A phenylalanine in a short loop, between the end of a helix and the start of a strand, is the most distinctive residue of the site considered here. It belongs to a flavin reductase from unclassified Sulfurihydrogenibium, and the sequence used may be only one domain of that protein. The binder was a minibinder of 94 residues. Structures and outcomes alike were computed: the rankings express how good each interface was predicted to be, and no experiment stands behind them.

Target sequence: MNFLEKIPKPVALITVMENIMPCYNFIVLEEDPLLIGISVNTERFTHYLLNRSFDFGINFVDISHAGAINYTGRTTGEHTNKFYGTKLTKKPAKHIRSYLIEESILSLECTKKDKISFSEYTLFIGQVVNVESKNGEFKIPLAYDFRKYTYQSNEVIEF
Starting binder sequence: DEEEDIEELKELLEEDNFDEGAELIKKKFKEYIEDEDADDDSFEKLVMFFLYELLKKWMSSKSKSRKKKLDKLLDKLDELYDEFKEAARKRAKR

Modelled complex:
């Protein structure tokens, strides 16, 4: 749908076991317990892994890693080591088996709780069981499509 | 002893005896169901270990035929795990 590409979307890197996939379809579903939904196309290798896994990570990296984000979206993890190809660093998680990304400014460790299947997408629902964050000012990637990235402005409108 | 079962699974996995590993999981699940005082965590660790190792074998396989066989086995174990979760949930309500 071309009209959705006019809306810049925050980009997370989803980790399942040792695989990495960029995800624009991220939503908070409940705040207590904290439930997060990620919508994944059924044709993605990550979809297969998520059906088999008990957990996943949600990782936000600085805009300086946009090249890594693009790489993960253009390659399949079925036969490719995404950490090697991106030069991102595997980080063992504290409460889940899937790895996290060391370069992340924010990582959410999620246990899979449920899923809702649609025709071409599955909404995987995870409960956040741990959060790791770094202090500092970071530029969070916003994507218009798979090739065009920006980040949040320093100009904030407060009410 | 969950450590002994894990070592047995490791030996079976090293020999690619995946069906025998699954039969061990089924056996331990029957024992879990028949013992109302069985430890939920011990069985969960065992099945999660085996599922994780099978998925690693699936990811590393270059054969489509082997991947299909592993996929079917993973499906059966996913169903068993769902049955375990339901049984554990019912015990927690008692």
């Amino acid at each position: 749908m071309n009209f959705l590409e006019k809306i810049p979307k925050p980009v997370a890197l989803i980790t399942v076991m040792e695989n990495i996939m960029p995800c624009y379809n991220f939503i908070v579903l409940e705040e207590d317990p904290l439930l997060i939904g990620i919508s994944v196309n059924t044709e993605r290798f990550t979809h297969y892994l998520l059906n088999r896994s008990f957990d996943f990570g949600i990782n936000f990296v600085d805009i300086s890693h946009a090249g890594a984000i693009n790489y993960t979206g253009r390659t399949t993890g079925e036969h490719t080591n995404k950490f090697y190809g991106t030069k991102l660093t595997k980080k063992p998680a504290k409460h889940i088996r899937s790895y996290l990304i060391e370069e992340s400014i924010l990582s959410l460790e999620c246990t899979k709780k449920d899923k809702i299947s649609f025709s071409e997408y599955t909404l995987f629902i995870g409960q956040v069981v741990n959060v790791e964050s770094k202090n500092g000012e970071f530029k969070i990637p916003l994507a218009y499509d798979f090739r065009k990235y920006t980040y949040q402005s320093n100009e904030v409108i407060e009410f | 002893d969950e450590e002994e079962d894990i070592e047995e699974l490791k030996e079976l996995l090293e020999e690619d005896n995946f069906d025998e590993g699954a039969e061990l999981i089924k056996k331990k699940f029957k024992e879990y169901i028949e013992d109302e005082d069985a430890d939920d965590d011990s069985f969960e660790k065992l099945v999660m270990f085996f599922l994780y190792e099978l998925l690693k074998k699936w990811m590393s396989s270059k054969s489509k035929s082997r991947k299909k066989k592993l996929d079917k086995l993973l499906d059966k174990l996913d169903e068993l795990y769902d049955e375990f979760k339901e049984a554990a949930r019912k015990r927690a309500k008692r």

The phenylalanine is Phe54 of the target. Beside it lie Arg52 and Ser53 on one side and Asp55 on the other. The helix leading into the loop presents Phe45, Tyr48, Leu49 and Asn51, so an oily, aromatic patch runs directly into a positively charged residue. Met17, Glu78 and Arg97 sit in other loops nearby, and Lys112 and Lys113 lie on a strand. A binder therefore meets greasy surface and mostly positive charge side by side. The starting binder, which served as the first parent sequence, had no reliably predicted placement on this surface. Its residues 51 to 59 lie on its third helix and residues 67 to 89 on its fourth.

The first mutant carried aspartate in place of Met59, on the third helix of the binder. It ranked lower than the parent sequence, a plain predicted loss, and the edit was not kept. Neither protein had a dependable pose, so no contact can be compared before and after. One inference rests on chemistry alone: the edit exchanged a flexible, oily side chain for a charged one, which would be poorly suited to a greasy surface if this position faced one.

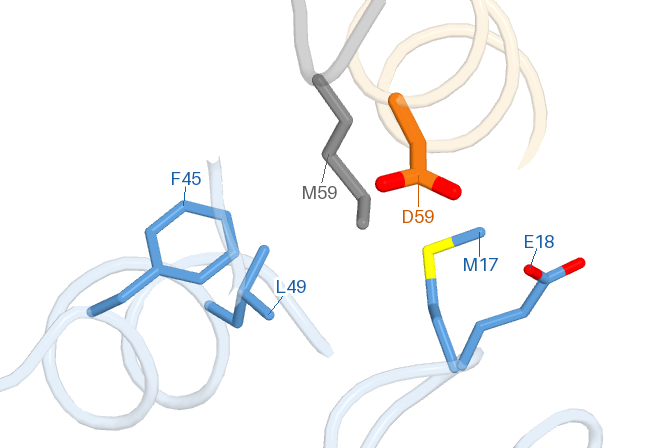
Close-up of aspartate in place of Met59, with the old side chain in gray, the new one in orange and the target's Met17, Glu18, Phe45 and Leu49 in blue. Only one of the repeated predictions is pictured each time, with dashes for its possible hydrogen bonds; the text follows the consensus of the predictions, so the two can differ.

The next mutant combined three edits: glutamine in place of Tyr52 on the third helix, and tyrosine in place of Asp71 and tryptophan in place of Asp78 on the fourth. Together they were predicted to be harmful, and the parent sequence stayed as it was. The edits removed one aromatic side chain, added two others and took away two negative charges. With no trustworthy placement for either protein, the contacts did not show which of these changes mattered, and none of the three can be blamed separately.

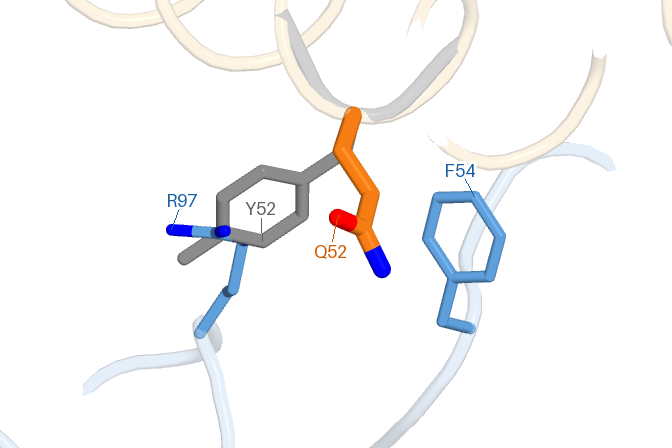
Close-up of glutamine in place of Tyr52, with the target's Phe54 and Arg97.

Another triple mutant followed, with glutamate in place of Leu51, methionine in place of Trp58 and glutamine in place of Asp75. This set was also computed to be unfavorable, and it was dropped. The first edit put a charge where there had been an oily side chain, the second exchanged a broad aromatic ring for a slimmer chain, and the third kept polarity but removed a charge. The poses were again too uncertain to explain the result or divide it among the edits.

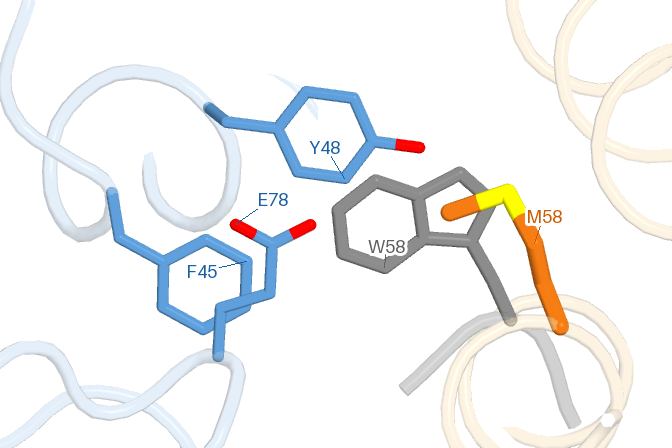
Close-up of methionine in place of Trp58, with the target's Phe45, Tyr48 and Glu78.

Threonine in place of Asp75 was then tried alone. This mutant ranked level with the parent sequence, so the edit was predicted to be harmless, and it was not carried forward. The position lost its negative charge but kept a small polar side chain. Without a reliable pose there was no contact to account for the result. It did suggest, as an inference, that an acid at this position was not essential in the starting binder.

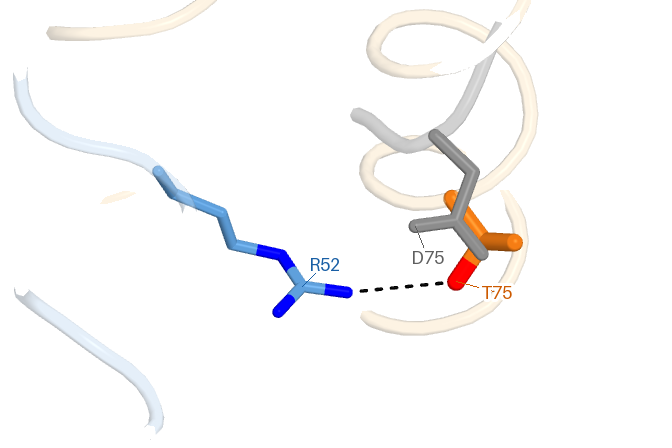
Close-up of threonine in place of Asp75, with the target's Arg52.

The next mutant had threonine in place of Leu51, again as a single edit. It was predicted to be helpful by a large margin, and it became the new parent sequence. The binder now had a confident predicted placement, in which Thr51 packed against the target's Phe54. Since the earlier pose was unreliable, there is no trustworthy record of what Leu51 had been doing. A cautious inference is that a smaller, partly polar side chain fitted this position beside the phenylalanine better than a bulkier, wholly oily one.

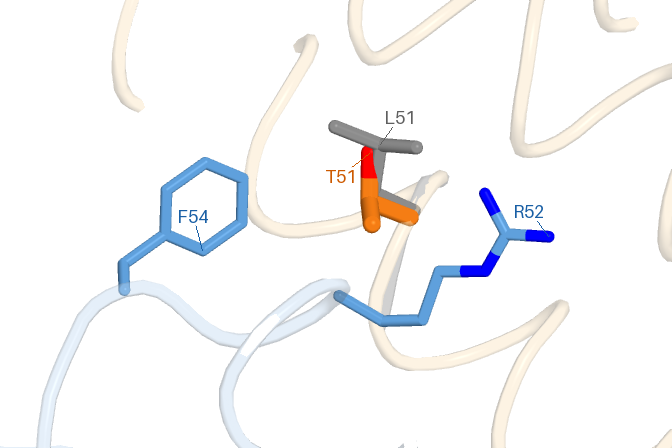
Close-up of threonine in place of Leu51, with the target's Arg52 and Phe54.

With Thr51 in place, lysine was substituted for Met48, one helical turn earlier. The edit was computed to be neutral, and the parent sequence kept its methionine. Met48 had packed against the target's Phe54, and Lys48 did the same. Elsewhere, the binder's Leu55 and Met59 gained contact with the target's Leu49, and Lys56 with its Met17, yet the ranking did not move. The likely reason is that lysine has a long hydrocarbon stretch before its charged end, which can cover an aromatic ring much as methionine does.

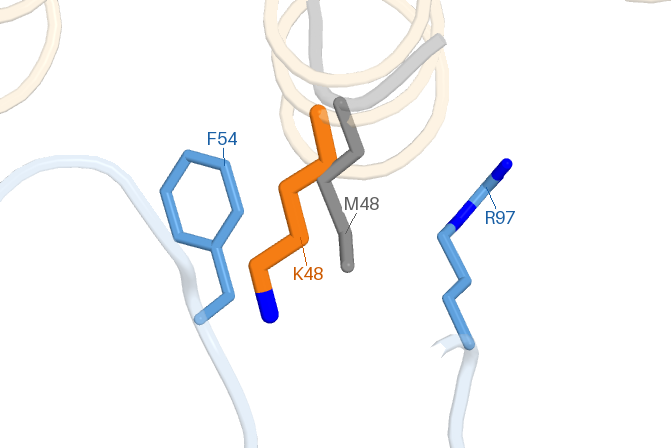
Close-up of lysine in place of Met48, with the target's Phe54 and Arg97.

Three edits came together in the following mutant: glutamate in place of Lys56, leucine in place of Met59 and methionine in place of Asp78. It ranked higher than the parent sequence, a plain predicted gain, and all three were carried forward. Lys56 had made only slight contact with the target's Met17, whereas Glu56 packed against that residue and formed a salt bridge with Arg97. Leu59 kept the contact with Met17 and added Phe45. At position 78, a salt bridge from aspartate to the target's Arg52 gave way to packing of methionine on Arg52 and Phe54. The binder's Asp71 also came to rest on Tyr48, while a salt bridge between its Lys67 and the target's Glu78 disappeared. Placing a negative charge near Arg97 is a sensible inferred contributor, but the gain belongs to the set.

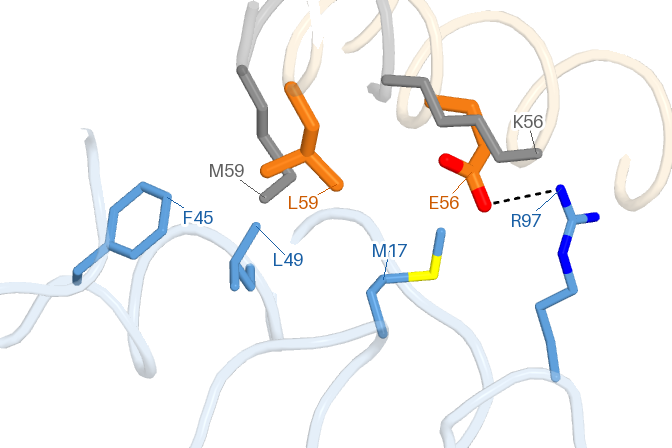
Close-up of leucine in place of Met59 and glutamate in place of Lys56, with the target's Met17, Phe45, Leu49 and Arg97.

Glutamate in place of Arg89, far along the fourth helix, came next. The mutant was predicted to be no better and no worse, and the arginine stayed in the parent sequence. Neither side chain made lasting contact with the target. Even a full reversal of charge would be expected to matter little at a position so far from the interface, which is the simplest inference here.

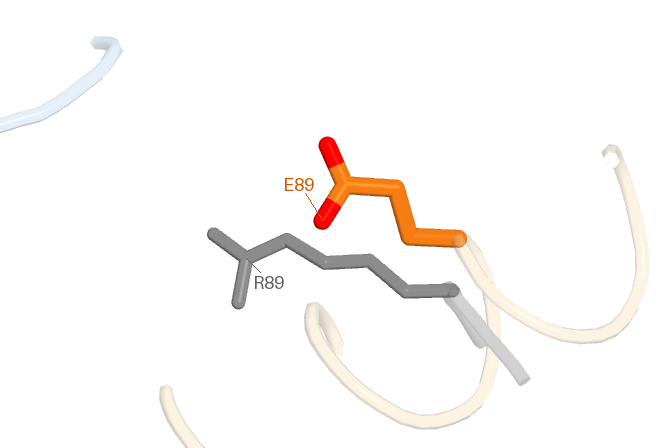
Close-up of glutamate in place of Arg89, with no target residue close enough to be drawn.

The next mutant placed leucine at Thr51, isoleucine at Trp58 and isoleucine at Leu59. It ranked far lower, a large predicted loss, and none of the edits was kept. Leu51 still packed against the target's Phe54. Trp58 had packed on Phe45 and Tyr48 and hydrogen-bonded to Tyr48, but Ile58 only grazed Tyr48. Ile59 kept Phe45, gave up Met17 and reached Leu49 instead. Away from the edits, the hydrogen bond from the binder's Tyr52 to Asp55 vanished, as did the salt bridges from its Glu53 and Glu56 to Arg97. The return of leucine at position 51 may have contributed, since the opposite edit had brought a large predicted gain by itself. The loss cannot be divided further.

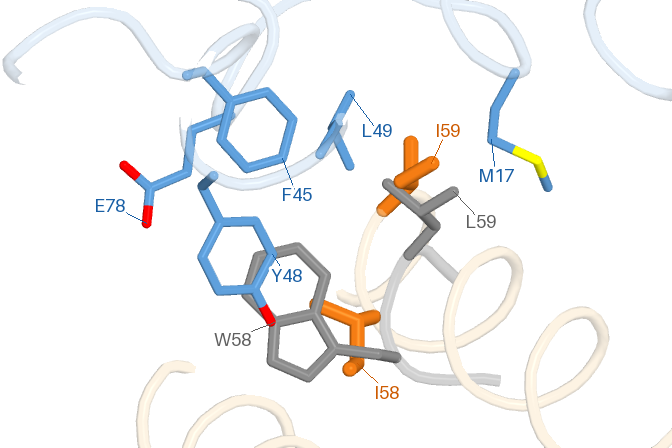
Close-up of isoleucine in place of Leu59 and isoleucine in place of Trp58, with the target's Met17, Phe45, Tyr48, Leu49 and Glu78.

A single edit followed, leucine in place of Asp71 on the fourth helix. It was predicted to be harmful, and the aspartate was retained. Asp71 had packed against the target's Tyr48, hydrogen-bonded to it and formed a salt bridge with Arg52. Leu71 still packed on both residues, but the polar interactions were gone. The inference is that contact alone was not enough here: a leucine side chain cannot form a hydrogen bond with the tyrosine.

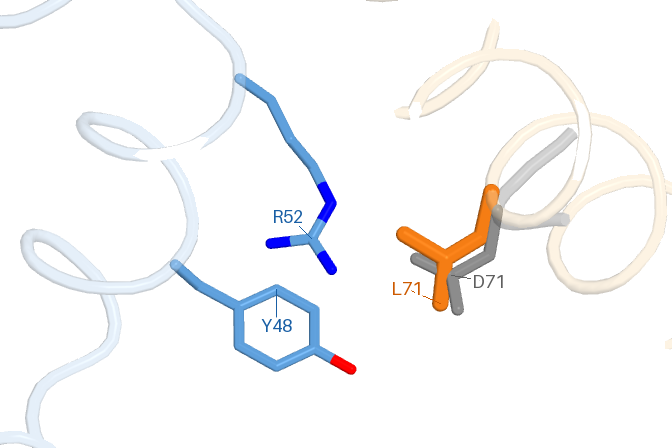
Close-up of leucine in place of Asp71, with the target's Tyr48 and Arg52.

Alanine in place of Leu59 tested the size of that side chain on the third helix. The mutant ranked lower, a plain predicted loss, so Leu59 remained. The leucine had packed against the target's Met17 and Phe45, whereas the alanine had no lasting contact with the target. Alanine was probably too short to fill the space between the helix and this oily patch.

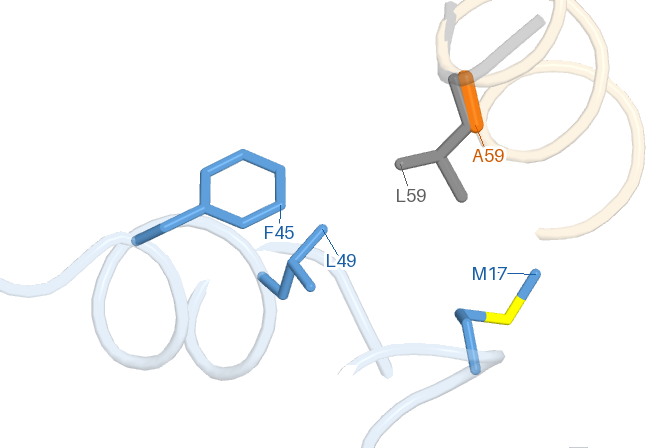
Close-up of alanine in place of Leu59, with the target's Met17, Phe45 and Leu49.

The neighboring position was edited next, with histidine in place of Trp58. This mutant was computed to be on a par with the parent sequence, which kept its tryptophan. His58 preserved both the packing on the target's Tyr48 and the hydrogen bond to it, but lost the contact with Phe45. The binder's Leu59 gained Leu49, while its Asp71 lost the salt bridge with Arg52. One inference is that the extra surface of the larger ring, including its contact with Phe45, counted for little.

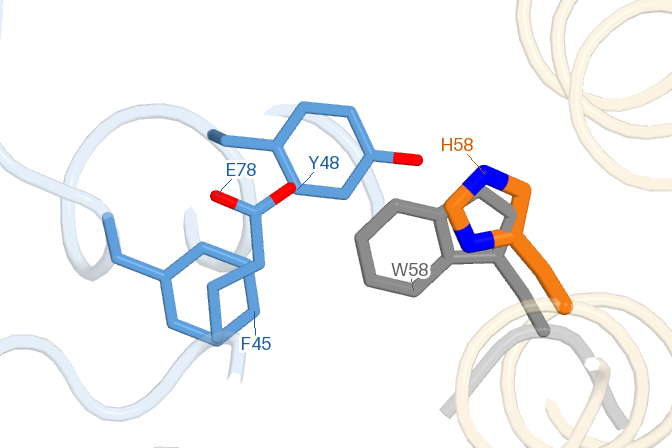
Close-up of histidine in place of Trp58, with the target's Phe45, Tyr48 and Glu78.

Another triple mutant had histidine in place of Leu55, arginine in place of Lys67 and valine in place of Tyr81. It was predicted to be harmful by a large margin, and all three edits were discarded. Leu55 had packed against the target's Met17 and Arg52; His55 kept Met17 but exchanged Arg52 for Leu49. Position 67 touched Glu78 only lightly with either side chain. Val81 still met Phe54, as Tyr81 had. The binder's Glu53 and Glu56 both lost their salt bridges to Arg97, and Glu56 also left Met17. The smaller valine, which has no ring, may have covered Phe54 less well, but the edits were not separated.

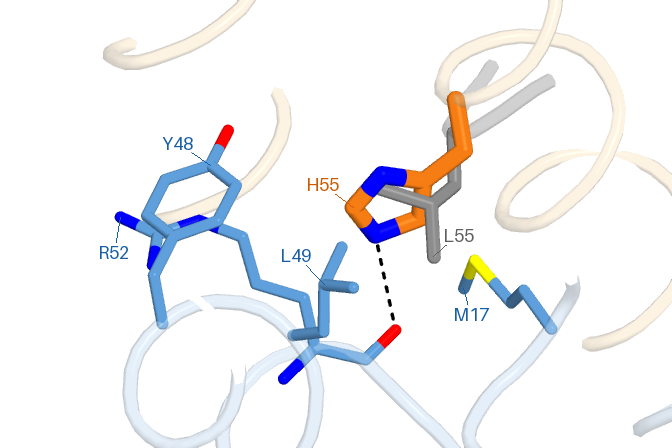
Close-up of histidine in place of Leu55, with the target's Met17, Tyr48, Leu49 and Arg52.

Alanine in place of Asp75 returned to a position edited earlier, now with a confident pose for comparison. The edit was predicted to be harmless, and the parent sequence kept its aspartate. Asp75 had formed a salt bridge with the target's Arg52, and Ala75 made no lasting contact at all. The likely reason that so little changed is that the binder's Asp71 still supplied a negative charge to the same arginine.

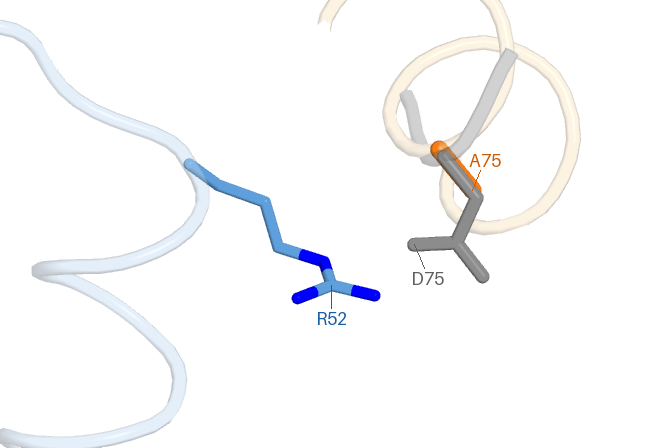
Close-up of alanine in place of Asp75, with the target's Arg52.

The next mutant combined leucine in place of Glu56, phenylalanine in place of Leu59 and lysine in place of Asp75. The set was computed to be unfavorable, a plain loss, and was left behind. Leu56 still packed on the target's Met17 but could not keep the salt bridge to Arg97. Phe59 held on to Phe45 and lost Met17. Lys75 brought a positive charge close to Arg52, where the aspartate had formed a salt bridge. Repulsion between those like charges is a reasonable inferred contributor, particularly as uncharged replacements at position 75 had been neutral when tried alone, but the other two edits may have shared in the loss.

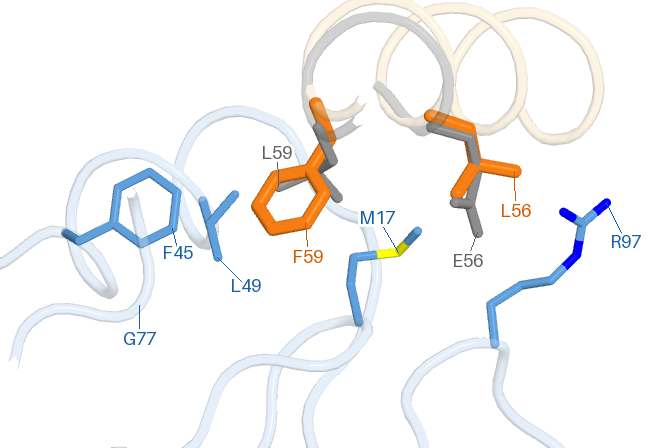
Close-up of phenylalanine in place of Leu59 and leucine in place of Glu56, with the target's Met17, Phe45, Leu49, Gly77 and Arg97.

Isoleucine in place of Tyr52, methionine in place of Leu55 and asparagine in place of Asp75 were then tried together. The mutant ranked lower than the parent sequence, and the edits were not kept. Tyr52 had been one of the busiest residues of the binder: it packed against the target's Met17, Ser53, Phe54 and Arg97, and its side chain hydrogen-bonded to Asp55 and to the backbone of Phe54 and Asp55. Ile52 retained only the packing on Phe54 and Arg97. Met55 kept Met17 and Arg52 and added Tyr48, while Asn75 replaced the salt bridge to Arg52 with a hydrogen bond. The binder's Glu53 also lost its salt bridge to Arg97. The likeliest contributor, by inference, is position 52, because an isoleucine side chain cannot form hydrogen bonds, though the combination leaves this unproven.

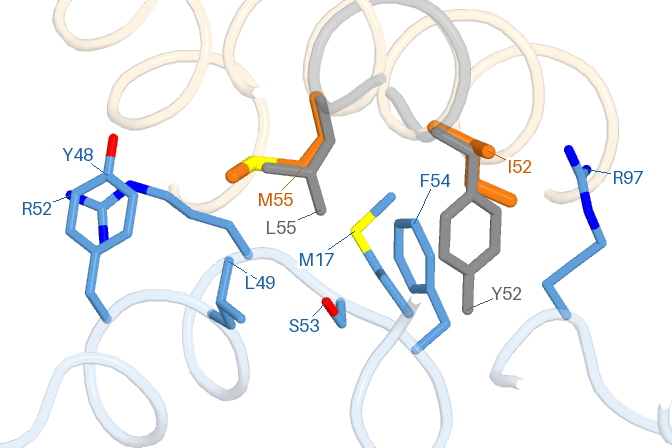
Close-up of isoleucine in place of Tyr52 and methionine in place of Leu55, with the target's Met17, Tyr48, Leu49, Arg52, Ser53, Phe54 and Arg97.

Alanine in place of Trp58 was a single edit at a position already edited to histidine. It was predicted to be helpful, a plain gain, and it was carried forward into the parent sequence. Trp58 had packed on the target's Phe45 and Tyr48 and hydrogen-bonded to Tyr48; Ala58 only brushed against Tyr48. Around it, the binder's Leu59 gained Leu49 and its Lys67 gained a hydrogen bond to Tyr48. Against this, Glu53 and Glu56 lost their salt bridges to Arg97, Glu56 left Met17, and Lys85 came near the like-charged Lys113. The contacts do not clearly explain the gain. It may be that a small side chain relieved crowding and let its neighbors settle, but that is only an inference.

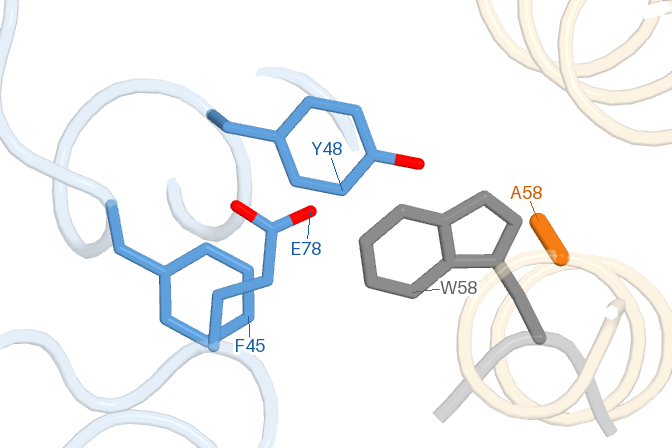
Close-up of alanine in place of Trp58, with the target's Phe45, Tyr48 and Glu78.

A further mutant changed three positions in different helices: asparagine in place of Glu14, glutamate in place of Asp19 and arginine in place of Lys45. It ranked level with the parent sequence, and the edits were not adopted. None of the three positions made lasting contact with the target before or after. The second and third edits also preserved charge, so a neutral prediction is unsurprising.

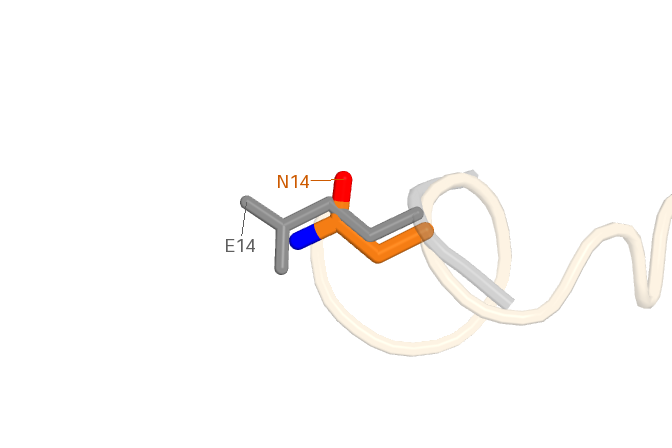
Close-up of asparagine in place of Glu14, with no target residue close enough to be drawn.

The best design overall was therefore the mutant that gained Ala58. Relative to the starting binder it carried Thr51, Glu56, Ala58, Leu59 and Met78, and it ranked far higher, with a confident predicted interface.

Final binder sequence: DEEEDIEELKELLEEDNFDEGAELIKKKFKEYIEDEDADDDSFEKLVMFFTYELLEKALSSKSKSRKKKLDKLLDKLMELYDEFKEAARKRAKR

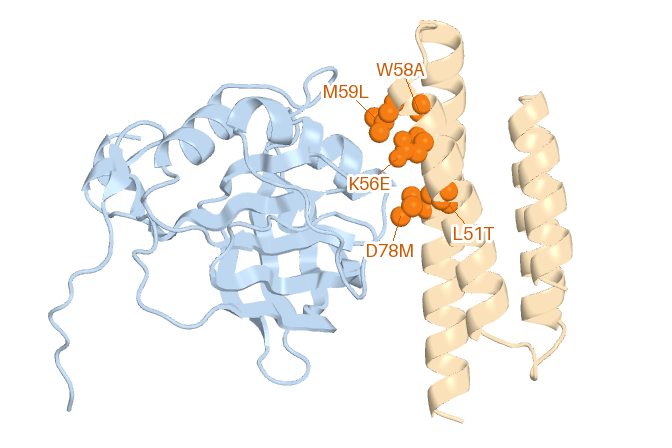
The whole final complex, with the target in pale blue, the binder in pale orange and the side chains that differ from the start as orange spheres.

What the predictions favored at this target was a binder that covered Phe54 from two helices, with Met48, Thr51 and Tyr52 on the third and Met78 and Tyr81 on the fourth. Position 51 favored a small, partly polar threonine over leucine. Position 48 accepted methionine or lysine, either of which has a long enough chain to lie on the ring. Position 52 appeared to want a tyrosine, which can both pack and hydrogen-bond to Asp55; glutamine and isoleucine appeared there only in combinations that ranked lower. Methionine at 78 arrived within a favorable set, and valine at 81 within an unfavorable one, so both lessons remain provisional.

Beside Phe54, the oily patch of Phe45 and Leu49 called for a side chain of middling size at position 59. Leucine served there, alanine was too small, and isoleucine and phenylalanine were seen only in losing combinations. Leu55, against Met17 and Arg52, was likewise best left alone on present evidence. Position 58 favored a small alanine over a broad aromatic ring, a reminder that more contact does not always mean a better prediction.

For charge, aspartate at 71 was favored for its hydrogen bond to Tyr48. An acid at 75 could pair with Arg52 but seemed dispensable, while a lysine there was best avoided. Glutamate at 56 arrived with a predicted gain, yet its salt bridge to Arg97 was absent from the final pose, so its value is uncertain. Edits at positions remote from the target were predicted to change little, and effort was better spent on the two helices that face it.